Researcher: The target is the protein ImuA from Alphaproteobacteria: MSADLFSSFPLRKARVHEVLGPAAVSFAAVTAAQAGAGLLWVREGWRGEMPNPVGLSPYFDPSTLLVAQVKTQADGLAVMEEALRDGALPLVVIELGQPLGLTPGRRLQLAAQAGQSTGLCLISDGMGSNAAETRWQCAPVFDPVFDPGDSTLQRWDLIKNKSGTLGAWHVRWDTASRRLRMVSPAGK

The starting nanobody, numbered sequentially along its chain, is: QVQLQESGGGLVQAGGSLRLSCAASGIAFRAAFGAWYRQTPGKQRERIAIILTSGFTAYVDSVKGRFTISRDDAKNTMYLQMNSLIPEDTAVYYCNLGLLSSGRLEDFWGRGTQVTVSS

Folding the sequences together gives this model.
């Protein structure tokens, strides 16, 4: 059970993955920390400003974040596909507001393979593509041992995995070492 | 052979503007991933703006709204328009072209141009 987390994370390169849940942005930030410098974040302009840079700084230097604001999801997918195919950036993240169908999802997978880059789609429940390599559901977990304000305990559920086993884990991001630590397997 | 030549750097007062140019020979900008980097002494070169082959652009937060990357395919030249300059923008600026071939990114660099912003 616990061995499967690190067989599935860090995310497989040259593939596109999905994440949902209240800790999805946190999952994306951990992914960016593992991928190194060079993150493009694609979002529609109506969503407003990016998450607070202070909230991202435990994971990576937010001053290196490239942001593409687009008018529509179709434009965002076109930008993501091109950036994945170009291969100049190791990670491309997109926030999706509408379901991603199989055909657009397959195009993203082909682009990631061509560029040897990693894609991550932030989705809402029920919006995923069958083309996704993995899909993760992430949420903060109340930790009664620690007071609020410093908790990094989260539950990560691997709810889709093309290449293998599903699973769930409690994880913690160690800010000092910048490493993801599996705290325990999660039940259920 | 691919050559990139930056120009337009220099000394400017805070609040001022400069336009950097990067002329290319041996490769077409429309066929490649374009970027501007900058470097201050003792630090790693940082990518601050990109332009995709489609013409789409993205920026780091520190320059967003002040800097604009563009290209002119007819002149085979990439530009960086730099407005509202602050002393923290003082650096050597490099143009970069990336070309993906057979799954491998090949980078081409200019020699750099100094930008100095006085307070």

Modeller: All structures and outcomes here are computed predictions, with no experimental check.

Researcher: The first round makes the edit A58->Y in the binder's CDR2. What happens?

Modeller: It scores far below the starting design, which remains the parent sequence. The binder's A58 rests against A68 on a target strand, and with tyrosine there the model cannot place the binder reliably. Two alanines can sit very close together, so the ring probably has too little room.

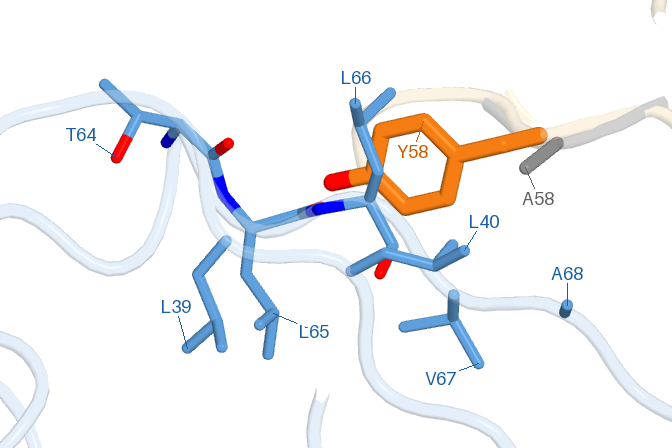
A58->Y laid onto the earlier pose near target L66, V67 and A68, with the old side chain gray, the new one orange and target residues blue. The close-ups each come from a single predicted structure, whose polar contacts are dashed; the text counts only contacts that most of the models share.

Researcher: What about S54->I, in the same loop?

Modeller: The modelled interaction gets weaker, so the parent stays. The binder's S54 hydrogen-bonds through both backbone and side chain to E82, on a target helix. With isoleucine, the binder's placement becomes uncertain. A branched, nonpolar side chain may crowd the glutamate and disturb the loop's approach.

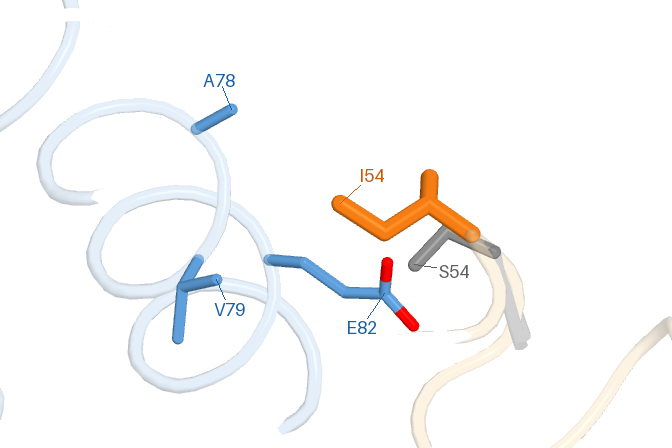
S54->I beside target A78, V79 and E82.

Researcher: And L52->I together with A58->V, both in CDR2?

Modeller: The pair is expected to hurt badly and is dropped. In the parent, L52 touches target E82 and A58 touches target A68, but the variant has no dependable docking position. Both new side chains branch right next to the backbone, which could be awkward in close quarters. This round cannot separate their effects.

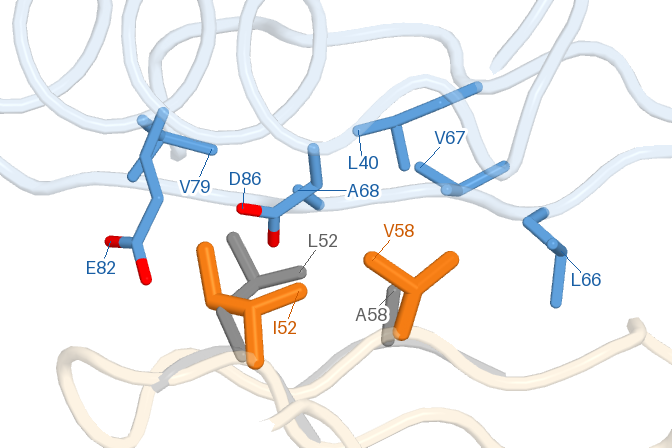
L52->I and A58->V laid onto the earlier pose, near target A68, V79 and E82.

Researcher: How does L52->N fare with F56->R, also in CDR2?

Modeller: That variant is much less likely to bind, by the model, and the parent is unchanged. The binder's F56 covers a nonpolar patch made of target A68, V70 and V79, while L52 lies against target E82. After the edits, no convincing complex emerges. Putting polar and charged groups in place of two hydrophobic side chains plausibly spoils the fit, though either edit could be responsible.

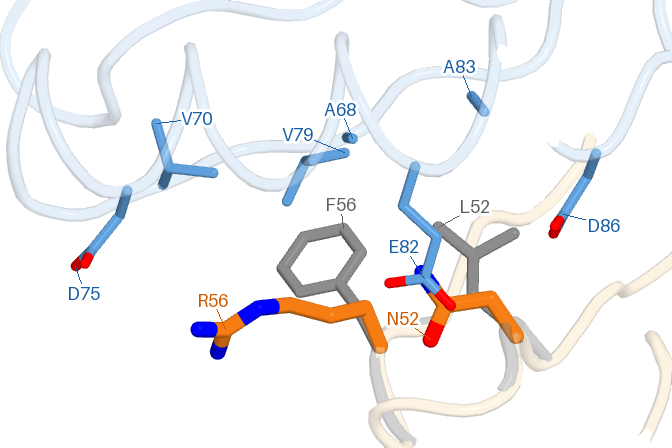
L52->N and F56->R laid onto the earlier pose, near target A68, V70, V79 and E82.

Researcher: What does I50->W do, at the start of CDR2?

Modeller: It scores far below the parent and is discarded. The binder's I50 makes a hydrophobic contact with target L66, and with tryptophan the model is unsure where the binder goes. Tryptophan is hydrophobic too, so the likelier trouble is the size and shape of its rigid double ring.

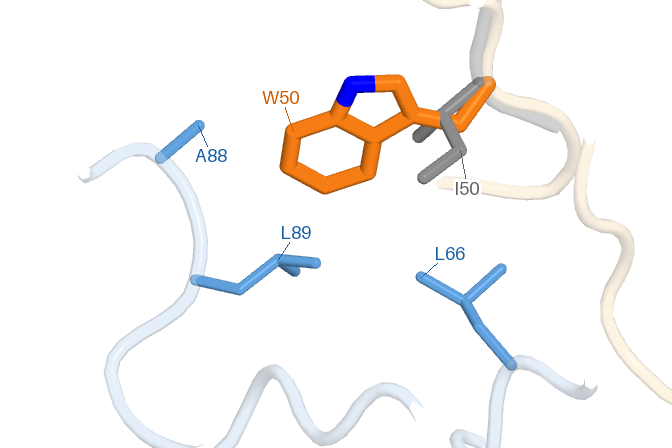
I50->W laid onto the earlier pose, near target L66, A88 and L89.

Researcher: Back at the binder's position 54, what about S54->D?

Modeller: The modelled interaction gets much weaker, and serine stays. Where S54 hydrogen-bonds to target E82, aspartate would bring one negative charge up to another, and the binder no longer docks with any certainty. Repulsion on top of added bulk could explain why this costs more than isoleucine.

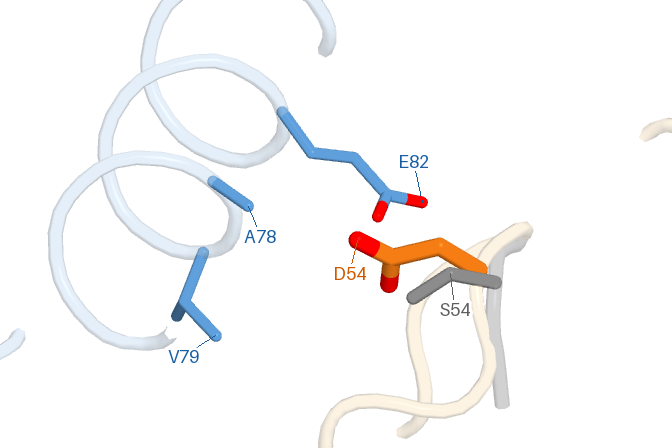
S54->D laid onto the earlier pose, near target A78, V79 and E82.

Researcher: The next round combines F33->V in CDR1 with E106->N in CDR3. How does it do?

Modeller: It scores far above the parent, and both edits are carried forward. V33 touches target D86 and A88, as the phenylalanine did, while the binder's position 106 has no lasting target contact before or after. Elsewhere, the framework's D61 now meets target M50, though it also nears the like charge of target E49. The binder's L52 and A58 lose their contacts with target E82 and A68.

A smaller residue at 33 might let the binder settle better, and removing a negative charge might suit an acidic site. The contacts don't clearly explain so large a gain, however, and neither edit can be credited alone.

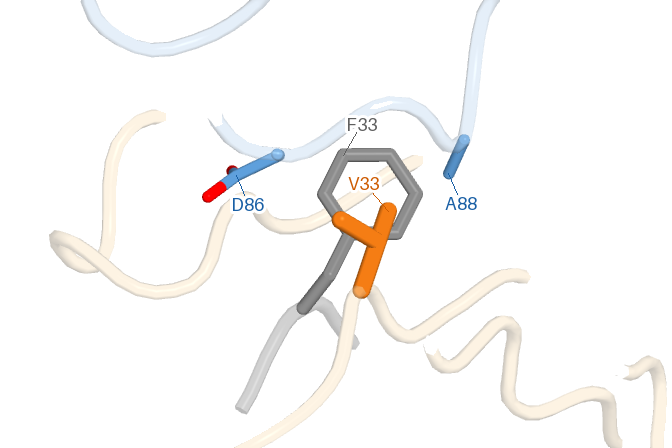
F33->V beside target D86 and A88.

Researcher: What about L105->Y in CDR3?

Modeller: This is expected to help, and it joins the parent sequence. The leucine touches only target A88, whereas tyrosine spans G87 and A88 in that target loop. The binder's framework R47 also gains a hydrogen bond to the backbone of target A37, and its I50 reaches target L89. Glycine and alanine leave the loop's backbone exposed, which probably suits a flat ring.

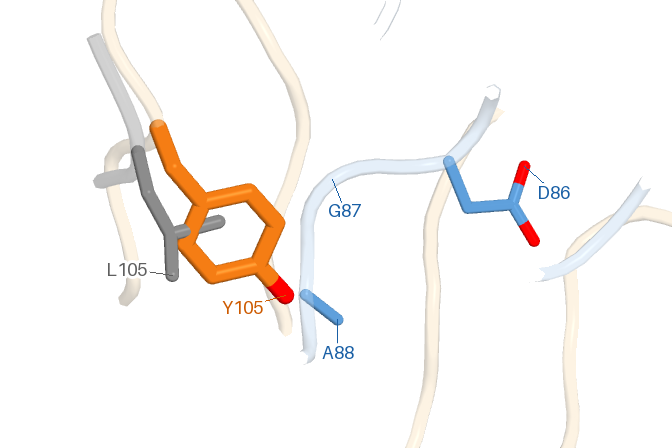
L105->Y beside target D86, G87 and A88.

Researcher: And T53->S in CDR2?

Modeller: The variant is less likely to bind, by the model, so threonine stays. In the current parent, T53 hydrogen-bonds to target D86 through backbone and side chain, and also presses against it. Serine keeps the hydrogen bonds but loses that close fit, and the bond from the binder's R47 to target A37 disappears. Threonine's extra methyl group may help seat the loop in this particular parent.

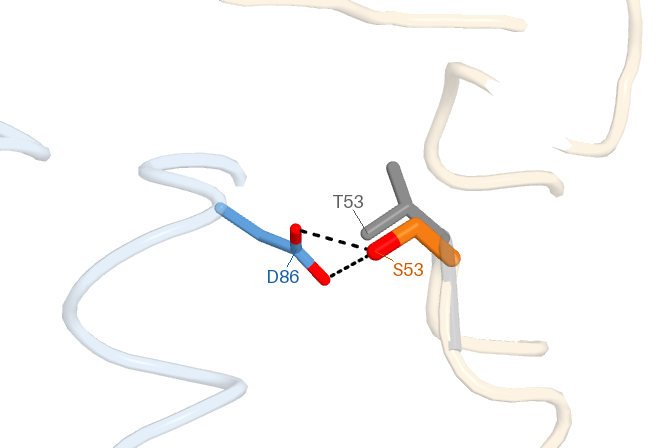
T53->S beside target D86.

Researcher: What happens with Y105->A?

Modeller: The modelled interaction gets far weaker, and the parent is kept. Alanine holds no consistent contact where the tyrosine covered target G87 and A88, and the whole binder shifts. Its R47 trades the bond to target A37 for contact with L89, and its T53 picks up hydrogen bonds to target E82. The binder's I50 and L52 come away from target L89 and A83, respectively. This suggests that a large side chain at 105 helps set the binder's orientation.

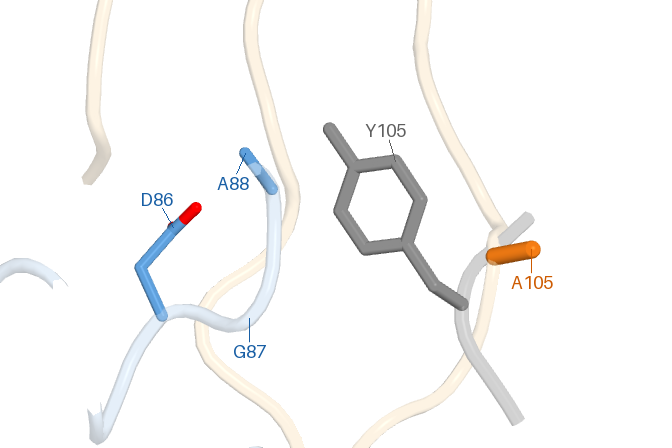
Y105->A beside target D86, G87 and A88.

Researcher: How about L52->E?

Modeller: It is expected to hurt severely and is not kept. In this parent, the binder's L52 lies against target E82 and A83, and with glutamate the model finds no trustworthy arrangement. The edit removes a hydrophobic contact and would put a negative charge near target E82 and D86, both plausible penalties.

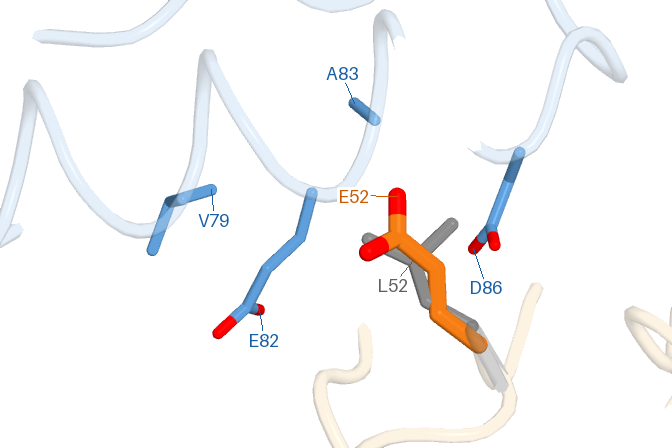
L52->E laid onto the earlier pose, near target V79, E82, A83 and D86.

Researcher: And L52->N, this time on its own?

Modeller: It scores far below the parent, so leucine remains. The fit against target E82 and A83 again gives way to an uncertain placement. Asparagine is neutral, so charge cannot be the whole story at 52. Leucine's particular shape and nonpolar surface both seem to matter.

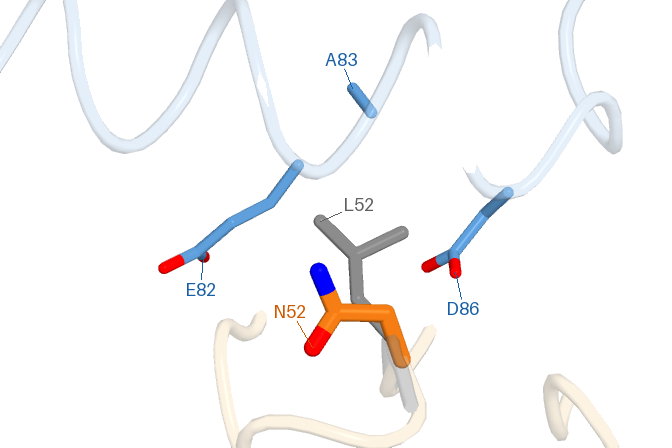
L52->N laid onto the earlier pose, near target E82, A83 and D86.

Researcher: What does L100->F do in CDR3?

Modeller: It scores about level with the parent, which keeps its leucine. L100 touches target G115, and phenylalanine extends that to target A114 and Q116. The spot evidently has room for a ring, but the broader contact brings no predicted benefit.

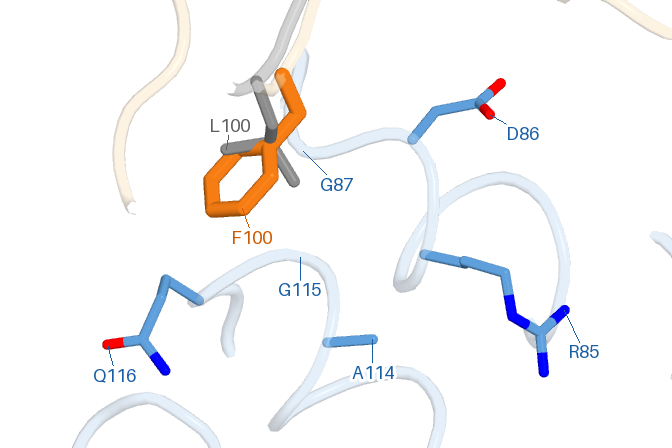
L100->F beside target A114, G115 and Q116.

Researcher: What about Y105->F?

Modeller: The modelled interaction gets weaker, and tyrosine is retained. Phenylalanine still covers target G87 and A88, but the binder's R47 loses its hydrogen bond to the backbone of target A37. The two side chains differ only by a hydroxyl, so that group appears to contribute, perhaps by subtly positioning the binder. The contacts show no hydrogen bond from the hydroxyl to the target, leaving the mechanism unclear.

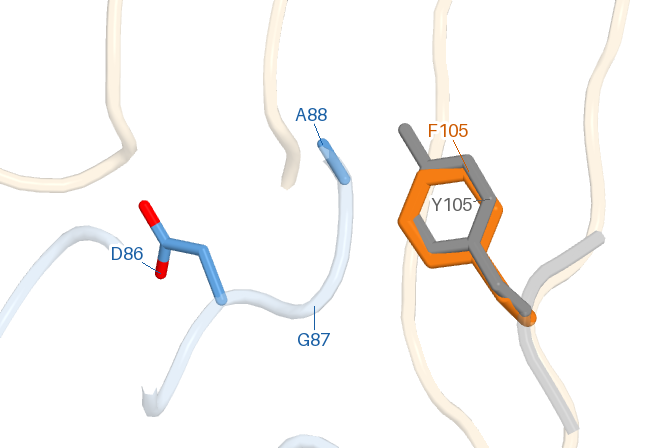
Y105->F beside target D86, G87 and A88.

Researcher: And S54->G in CDR2?

Modeller: This variant is more likely to bind, by the model, and becomes the parent sequence. In the previous parent, the serine side chain touches and hydrogen-bonds to target E82. Glycine bonds to that residue through its backbone instead. The binder's F56 moves off target A68 and onto A78 and E82, while its A58 regains contact with target A68.

With isoleucine and aspartate both scoring below serine, the pattern suggests that room and backbone freedom matter more here than a hydroxyl.

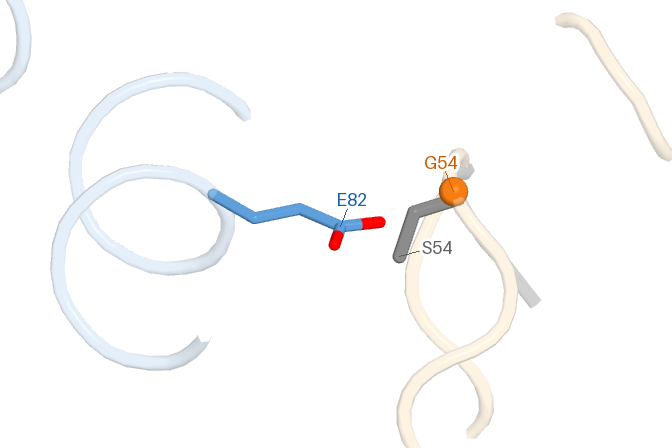
S54->G beside target E82.

Researcher: How does T53->S do with that glycine next to it?

Modeller: The modelled interaction is about unchanged, and the parent keeps threonine. As before, serine preserves both kinds of hydrogen bond to target D86 and loses the close fit against it. This time no other contact is lost. The methyl group's value seems to depend on its surroundings, and the neighbouring glycine may let the loop accommodate either residue.

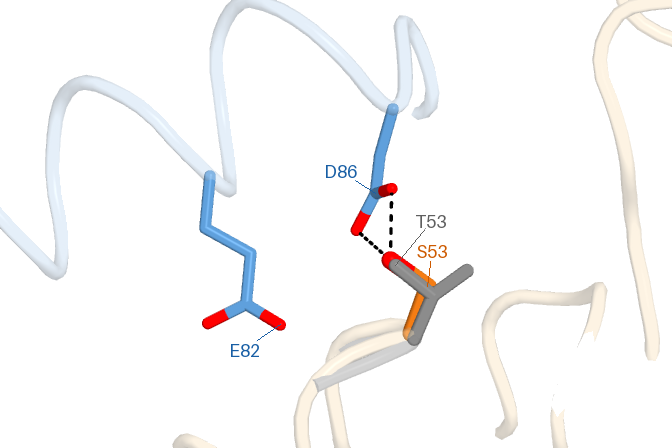
T53->S beside target E82 and D86.

Researcher: What about L52->I by itself?

Modeller: It is expected to hurt greatly, so the parent stands. Leucine sits against target E82 and A83, whereas the isoleucine variant cannot be placed with confidence. The two are isomers of similar hydrophobicity, which points to shape: isoleucine branches one carbon nearer the backbone, where there may be no space.

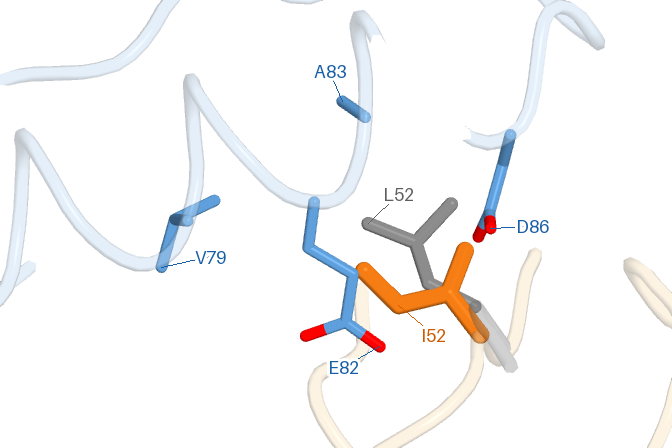
L52->I laid onto the earlier pose, near target V79, E82, A83 and D86.

Researcher: Which design comes out best overall?

Modeller: The one carrying F33->V, S54->G, L105->Y and E106->N scores far above the start and has a confidently predicted interface. Its sequence is: QVQLQESGGGLVQAGGSLRLSCAASGIAFRAAVGAWYRQTPGKQRERIAIILTGGFTAYVDSVKGRFTISRDDAKNTMYLQMNSLIPEDTAVYYCNLGLLSSGRYNDFWGRGTQVTVSS

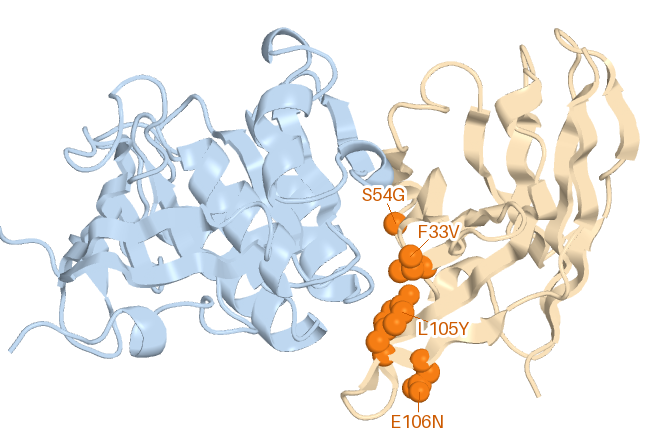
The whole final complex, with the target pale blue, the binder pale orange and the side chains that differ from the start as orange spheres.

Researcher: So what does this target want from a binder?

Modeller: The predictions favor a closely fitted CDR2 against the target helix bearing E82. That means leucine at 52 against target E82 and A83, and a small hydroxyl side chain at 53 bonding to target D86, with threonine the safer choice. Glycine at 54, along with G55, offers backbone hydrogen bonds to target E82. The binder's F56 covers target A78, V79 and E82.

Along the target's strand, the predictions favor moderate hydrophobic bulk at 50, against target L66 and nearby L89, and alanine at 58, against target A68. The binder's Y59 pairs backbone to backbone with target V67, its R47 and V60 touch target L66, and its K64 bonds to target Q69, though these four are never varied.

At the target's G87 and A88, tyrosine is the favored residue for the binder's position 105. Valine at 33, beside target D86 and A88, is supported only in combination with asparagine at 106. Position 100 accepts leucine or phenylalanine.

The predictions argue against acidic side chains facing target E82, against added bulk at 50, 54 or 58, and against trimming 105 to alanine. They also disfavor every replacement tried for L52, even one as similar as isoleucine.